Interviewer: The target is a DUF2283 domain-containing protein from Planctomycetota.

Target sequence: MKDRYLEITFRKGKPLAAYLYLTGKKGVQCVKAIKIDEGLIADYDQNGVPIGLEIVSPATASVQQIKDALEKLHVEPISENELAPINGV

Starting binder: SAAKRAAAARARRILAEIERHERILSAGYSPEQMQAIIREQGLVHRYGRGNPDKPEVRYMTIPEFRKFLERRIEYLRMDLADELAKLQ

Folding the sequences together gives this model.
């Protein structure tokens, strides 16, 4: 979906964390966070709808790991182009 | 066993990391001191594709840095629980 986007935090030019927003809706609050895999945290709203995926260590996360996580969450699959900024400046 | 010793060592390192993050949050730094920490660590956001209205690169704001530390502690506590479970 076009409303999905990736925010990457860098420390001294190295990826430190990344967050994939799964919805473009404003004001949606995370009420629950679940570790769904090593280094991946899913955030949910009050209705149990996934709203974000935190990638705790982008330098060690794989594209396949993230794709599998999104499948578990029953959200639209992600392309490698959507994830490309994790590896770039 | 070696596996239990490794899990205990990881748990100690996780606890130390939690404490380091908590100290920053509780230190009472002024806004100027917090900004200096953010800049010294080179903490910047970069936005990827999907929302071109967002700035591509900028320093974290102080509220963003506080939330980042809080989220890191939350993850570290989950990770700690996993390591402690290996010690049963």
């Amino acid at each position: 979906m076009k409303d999905r986007y990736l925010e990457i935090t860098f420390r001294k030019g190295k990826p430190l964390a990344a967050y994939l927003y799964l919805t473009g809706k404003k004001g949606v609050q995370c009420v629950k966070a679940i570790k769904i895999d090593e280094g991946l945290i899913a955030d949910y709203d009050q209705n149990g709808v996934p709203i974000g995926l935190e990638i705790v260590s982008p330098a060690t996360a794989s594209v396949q790991q993230i794709k599998d996580a999104l499948e578990k969450l029953h959200v639209e699959p992600i392309s490698e182009n959507e994830l490309a900024p994790i590896n770039g400046v | 066993s070696a596996a239990k010793r490794a899990a205990a060592a990881r748990a100690r390192r996780i606890l130390a990391e939690i404490e380091r993050h908590e100290r920053i949050l509780s230190a009472g730094y002024s806004p100027e001191q917090m900004q200096a920490i953010i800049r010294e660590q080179g903490l910047v956001h970069r936005y990827g594709r999907g929302n071109p209205d967002k700035p591509e690169v900028r320093y974290m704001t102080i509220p963003e840095f506080r939330k980042f530390l809080e989220r890191r502690i939350e993850y570290l506590r989950m990770d700690l629980a996993d390591e402690l479970a290996k010690l049963q």

Designer: Every structure and binding outcome here comes from computation, and nothing was measured.

Interviewer: The first step is Q41E. Binder Gln41, in helix 2, makes a backbone hydrogen bond with target Lys12. Does the change improve predicted binding?

Designer: No, it is on a par, so the baseline stays. Glu41 keeps that bond and gains a salt bridge to target Arg11, perhaps offset by contacts lost along the binder's helix 3.

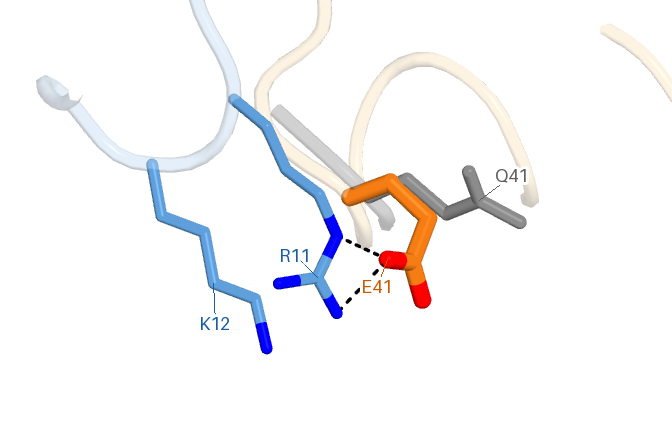
Q41E beside target Arg11 and Lys12, with the old side chain gray, the new one orange and target residues blue. Only one of the repeated predictions is pictured each time, with dashes for its possible hydrogen bonds; the text follows the consensus of the predictions, so the two can differ.

Interviewer: Binder His45, on the strand, rests against target Glu7 and hydrogen-bonds to Thr9. Would H45E disrupt binding?

Designer: No, predicted binding looks undisturbed, and the baseline stands. Glutamate preserves both contacts, which may be why its like charge near target Glu7 is tolerated.

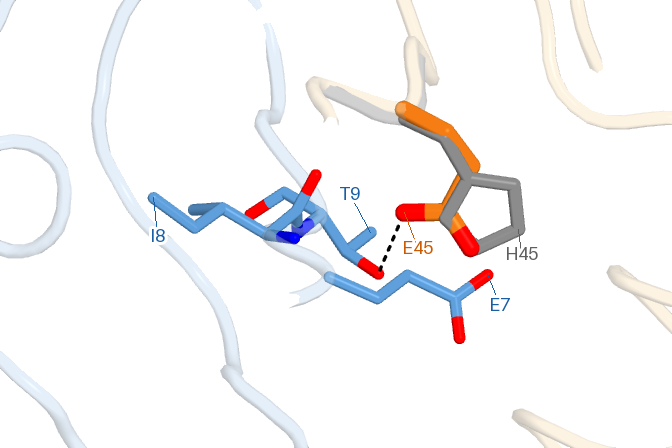
H45E with target Glu7, Ile8 and Thr9.

Interviewer: Binder Arg72, in helix 3, hydrogen-bonds to the backbone of target Leu16 and Val56. Should R72Q go into affinity maturation?

Designer: No, it is predicted to undermine binding. The complex cannot be placed reliably. Glutamine probably lacks the reach to replace arginine's bonds.

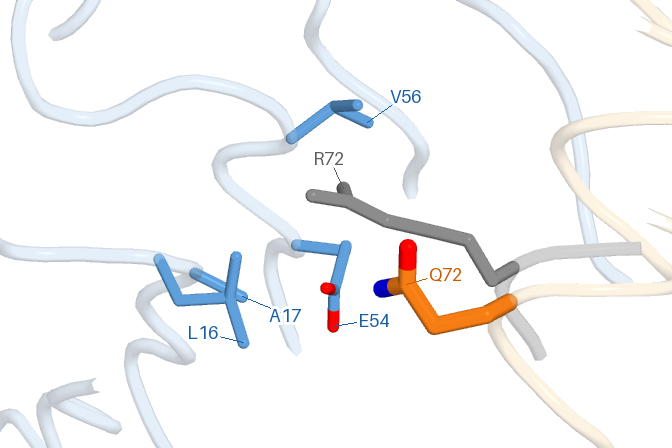
R72Q with target Leu16, Ala17, Glu54 and Val56.

Interviewer: Neighboring binder Arg71 forms salt bridges with target Asp43 and Glu54. Should I expect R71W to leave binding intact, or alter it?

Designer: Alter it for the worse, in the prediction, again with no trustworthy binding arrangement. A bulky, neutral ring presumably cannot satisfy that acidic patch.

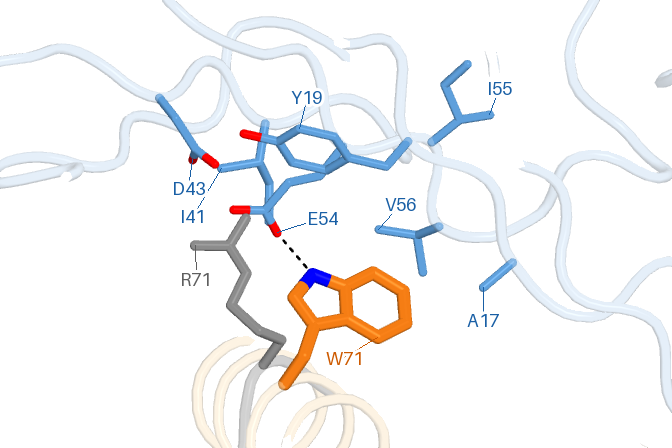
R71W amid target residues including Asp43 and Glu54.

Interviewer: Binder Gly42, in the loop before the strand, pairs its backbone with target Lys12. Does G42S improve on the baseline?

Designer: Yes, predicted binding improves, and this becomes the baseline. The binder shifts: Ser42 and Leu43 now make backbone bonds with target Phe10, and Glu40 with target Lys12. The gain may lie in this new strand register more than in serine's side chain.

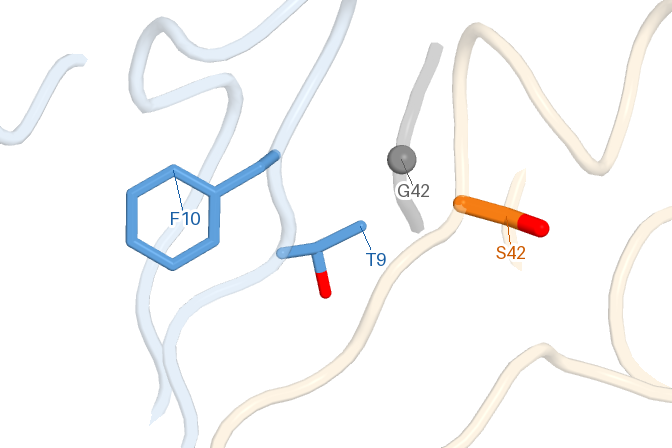
G42S near target Thr9 and Phe10, with the old binder laid onto the new pose.

Interviewer: Binder Val44, on the strand, now lies against target Glu7. Would V44Y disrupt binding?

Designer: Yes, modelled binding suffers. Tyr44 touches target Phe10 and Gly13 and takes over the backbone bond to Phe10. The strand slips back toward its starting register, which likely explains the decline.

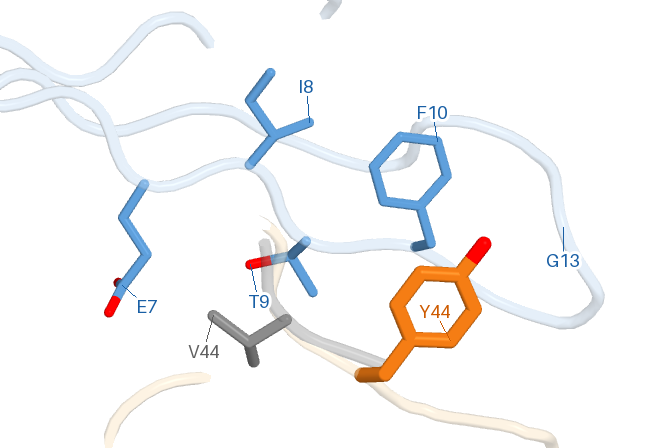
V44Y with target Glu7 through Phe10, and Gly13.

Interviewer: Binder Arg72 holds target Leu16, Ala17, Glu54 and Val56. Binder Tyr75, a turn further along, touches target Ile41 and Glu54 and hydrogen-bonds to Asp43. Is R72Q+Y75M worth carrying forward?

Designer: No, it is expected to weaken binding. Gln72 only grazes the target, while Met75 lies against target Ile41, Glu54 and Val56 without bonding to Asp43. R72Q already hurt alone, so methionine's share is unclear.

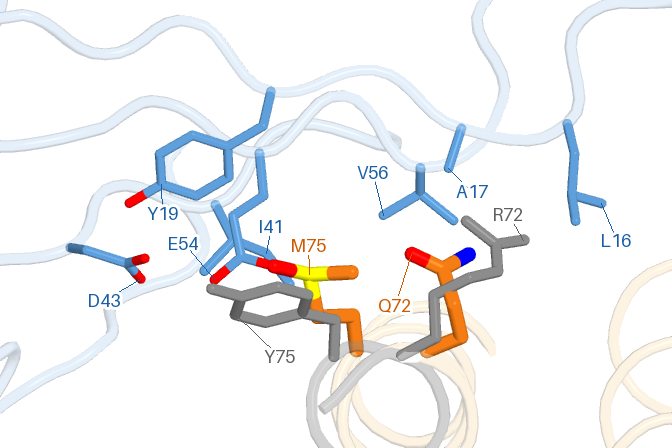
R72Q+Y75M with target residues including Leu16, Ile41, Asp43, Glu54 and Val56.

Interviewer: Binder Arg10, in helix 1, has no lasting target contact. Does R10K leave binding intact, or alter it?

Designer: It alters predicted binding for the better and joins the baseline. Lys10 forms a salt bridge with target Glu38, while binder Lys86 loses its own. Since that is a trade, the contacts don't fully explain the gain.

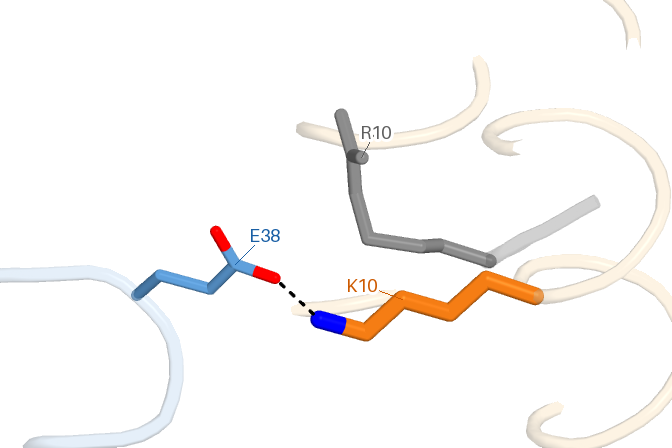
R10K beside target Glu38.

Interviewer: Binder His45 now pairs its backbone with target Ile8 and leans on Phe10. Does H45N improve binding?

Designer: No, predicted binding declines. Asn45 keeps both contacts, so they offer no clear explanation.

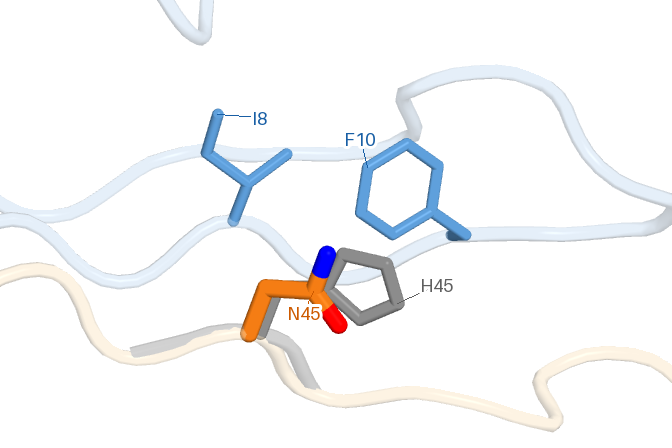
H45N with target Ile8 and Phe10.

Interviewer: Binder Gly50, in a loop, grazes target Asn81, and Met78, in helix 3, nestles against target Ala33 and Ile41. Would G50Q+M78E disrupt binding?

Designer: Yes, the prediction is weaker. Gln50 just brushes target Asp3, and Glu78 finds no stable partner. A carboxylate seems ill suited to that nonpolar patch, though either change could contribute.

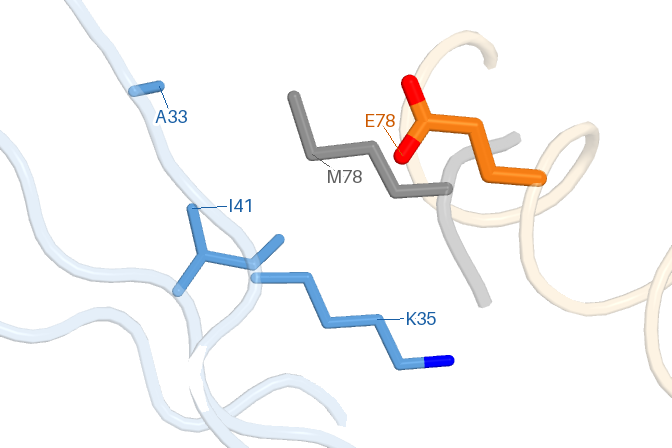
M78E with target Ala33, Lys35 and Ile41.

Interviewer: Binder Arg20, in helix 1, touches the like-charged target Arg11. Binder Arg49, in the loop after the strand, bridges to target Asp3, Glu76 and Glu82 and sits near Arg4. Should R20Y+R49Q go forward?

Designer: No, it seems to undermine modelled binding. Tyr20 loses contact, Gln49 settles against target Asn81, and the binder shifts out of the baseline's strand pairing. That shift may be the cost, but neither change is isolated.

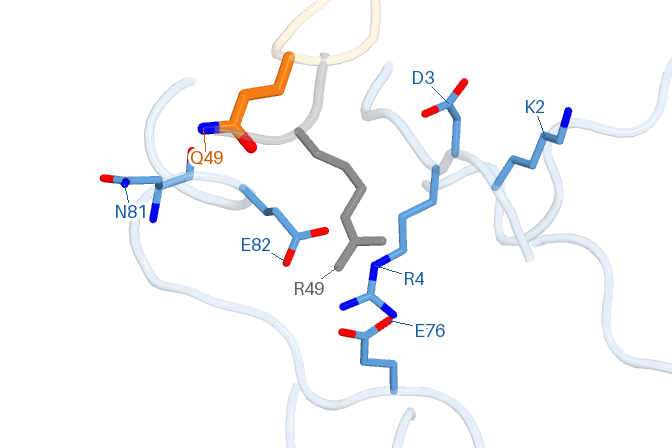
R49Q with target Lys2, Asp3, Arg4, Glu76, Asn81 and Glu82.

Interviewer: Binder Gln41 rests on target Arg11, and Met78 on target Ala33 and Ile41. Should I expect Q41Y+M78E to make a difference?

Designer: Yes, for the worse, by prediction. Tyr41 touches target Arg11 and Leu16, but Glu78 again loses the nonpolar patch. M78E is common to both weaker pairs, making it a suspect without proving it.

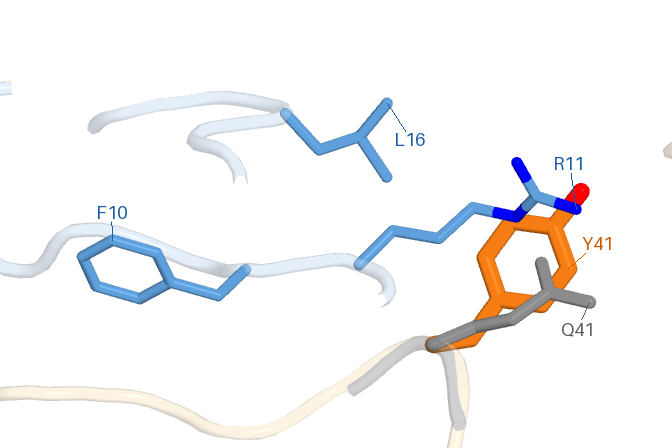
Q41Y with target Phe10, Arg11 and Leu16.

Interviewer: Binder Glu17, in helix 1, skims target Leu16, and Val44 sits against target Glu7. Does E17V+V44T beat the baseline?

Designer: No, predicted binding falls. Val17 makes no lasting contact, and Thr44 pairs its backbone with target Phe10. The register slips as it did with tyrosine, suggesting that valine at 44 helps hold it. Binder Lys10 also loses target Glu38.

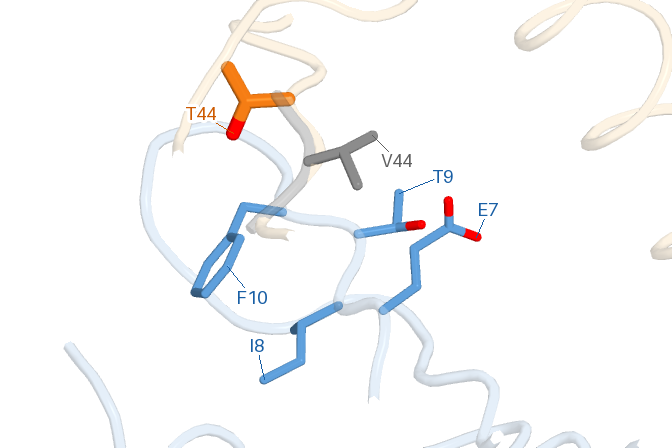
V44T with target Glu7, Ile8, Thr9 and Phe10.

Interviewer: Binder Arg49 has its bridges to target Asp3, Glu76 and Glu82, and binder Asp82, in helix 3, pairs with target Lys35. Would R49P+D82E disrupt binding?

Designer: Yes, it is predicted to. Pro49 lies against target Asp3 and Arg4 without salt bridges, while the binder's new Glu82 keeps the bridge to target Lys35. The pair doesn't tell us which change is responsible.

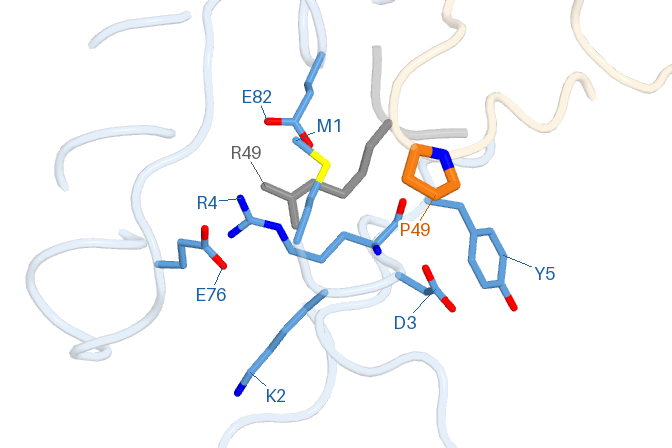
R49P with target Met1 through Tyr5, Glu76 and Glu82.

Interviewer: Binder Glu40, ending its stretch of helix 2 near the strand, touches target Lys12 and bonds to its backbone. Binder Arg71 bridges to target Asp43. Should E40Y+R71V go into maturation?

Designer: No, predicted binding is far worse, and no dependable complex emerges. Losing the charge at 71 plausibly matters, as with tryptophan, but Tyr40 may add to the damage.

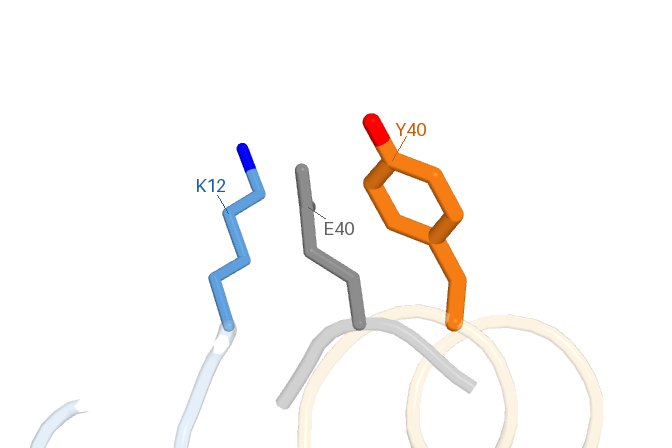
E40Y beside target Lys12.

Interviewer: Binder Arg49 still bridges to target Asp3, Glu76 and Glu82, and Tyr75 touches target Ile41 and Glu54 and bonds to Asp43. Does R49P+Y75K leave binding intact, or alter it?

Designer: It alters predicted binding for the better, and both changes enter the baseline. Pro49 rests on target Lys2, Asp3 and Arg4. Lys75 keeps tyrosine's packing and forms salt bridges with target Asp43 and Glu54. Since R49P also appeared in a weaker pair, lysine is the likelier contributor, though it is never tried alone. Evidently Arg49's bridges are dispensable here.

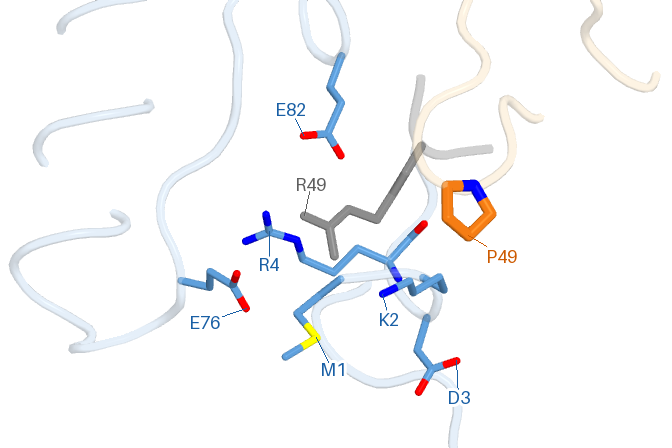
R49P with target Met1 through Arg4, Glu76 and Glu82.

Interviewer: Binder Gln41 touches and hydrogen-bonds to target Arg11, while Ser42 only brushes target Thr9 and Phe10. Does Q41E+S42G improve binding?

Designer: Yes, modelled binding improves, and the baseline takes both. Glu41 forms a salt bridge with target Arg11, and binder Lys86 regains target Glu38. Gly42 makes little contact, yet the newer register persists without serine. The charge pairing may help, but Q41E made no difference in the starting design, so it can't take sole credit.

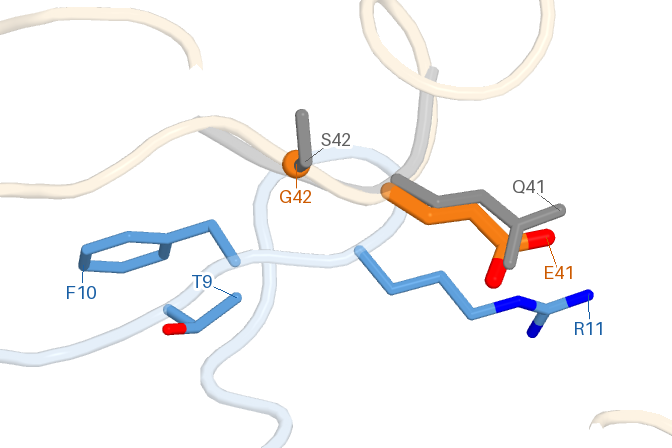
Q41E+S42G with target Thr9, Phe10 and Arg11.

Interviewer: Binder Phe68, in helix 3, sits against target Thr9, Leu16 and Ala17. Would F68D disrupt binding?

Designer: Yes, severely, in the prediction. Asp68 holds no lasting contact, and binder Arg72 loses its bond to the backbone of target Leu16. A short, charged side chain probably cannot cover the largely nonpolar surface that the ring did.

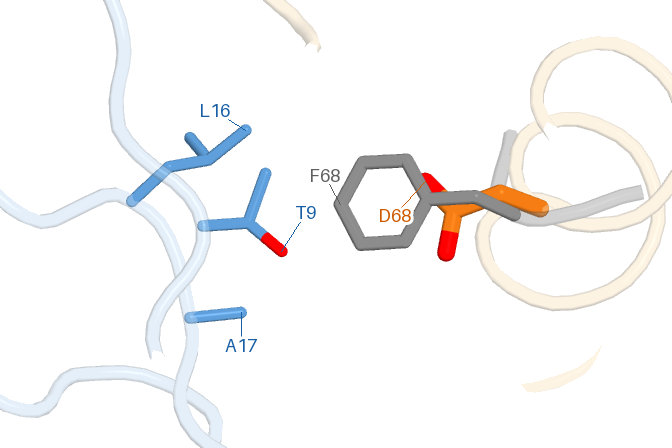
F68D with target Thr9, Leu16 and Ala17.

Interviewer: Which design comes out best overall?

Designer: The one carrying R10K+Q41E+R49P+Y75K, with position 42 back at glycine. Its predicted binding is far better than the start's, and its interface is modelled with confidence.

Final binder: SAAKRAAAAKARRILAEIERHERILSAGYSPEQMQAIIREEGLVHRYGPGNPDKPEVRYMTIPEFRKFLERRIEKLRMDLADELAKLQ

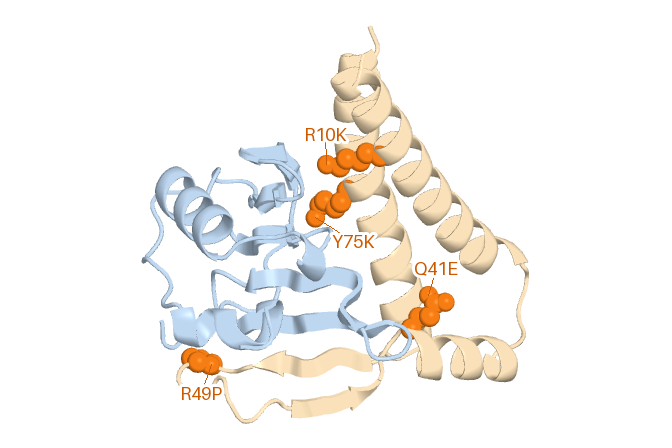
The whole final complex, with the target pale blue, the binder pale orange and side chains that differ from the start as orange spheres.

Interviewer: What does this target want from a binder?

Designer: The predictions favor a paired strand with a helix alongside. Binder Leu43, His45 and Tyr47 make backbone bonds with target Phe10, Ile8 and Leu6, and valine at 44 appears to support that register.

On helix 3, they favor an aromatic ring at 68 over target Leu16 and Ala17, and arginine at 72 reaching the target's backbone. Long, positive side chains at 71 and 75 suit target Asp43 and Glu54, and methionine at 78 suits target Ala33 and Ile41. Around the edges, binder Glu41 meets target Arg11, Asp79 and Asp82 meet target Lys35, and Lys10 and Lys86 meet target Glu38.

The predictions argue against removing arginine at 71 or 72, asparagine at 45, changes that let the strand slip back, and an acid at 68 or, less certainly, at 78.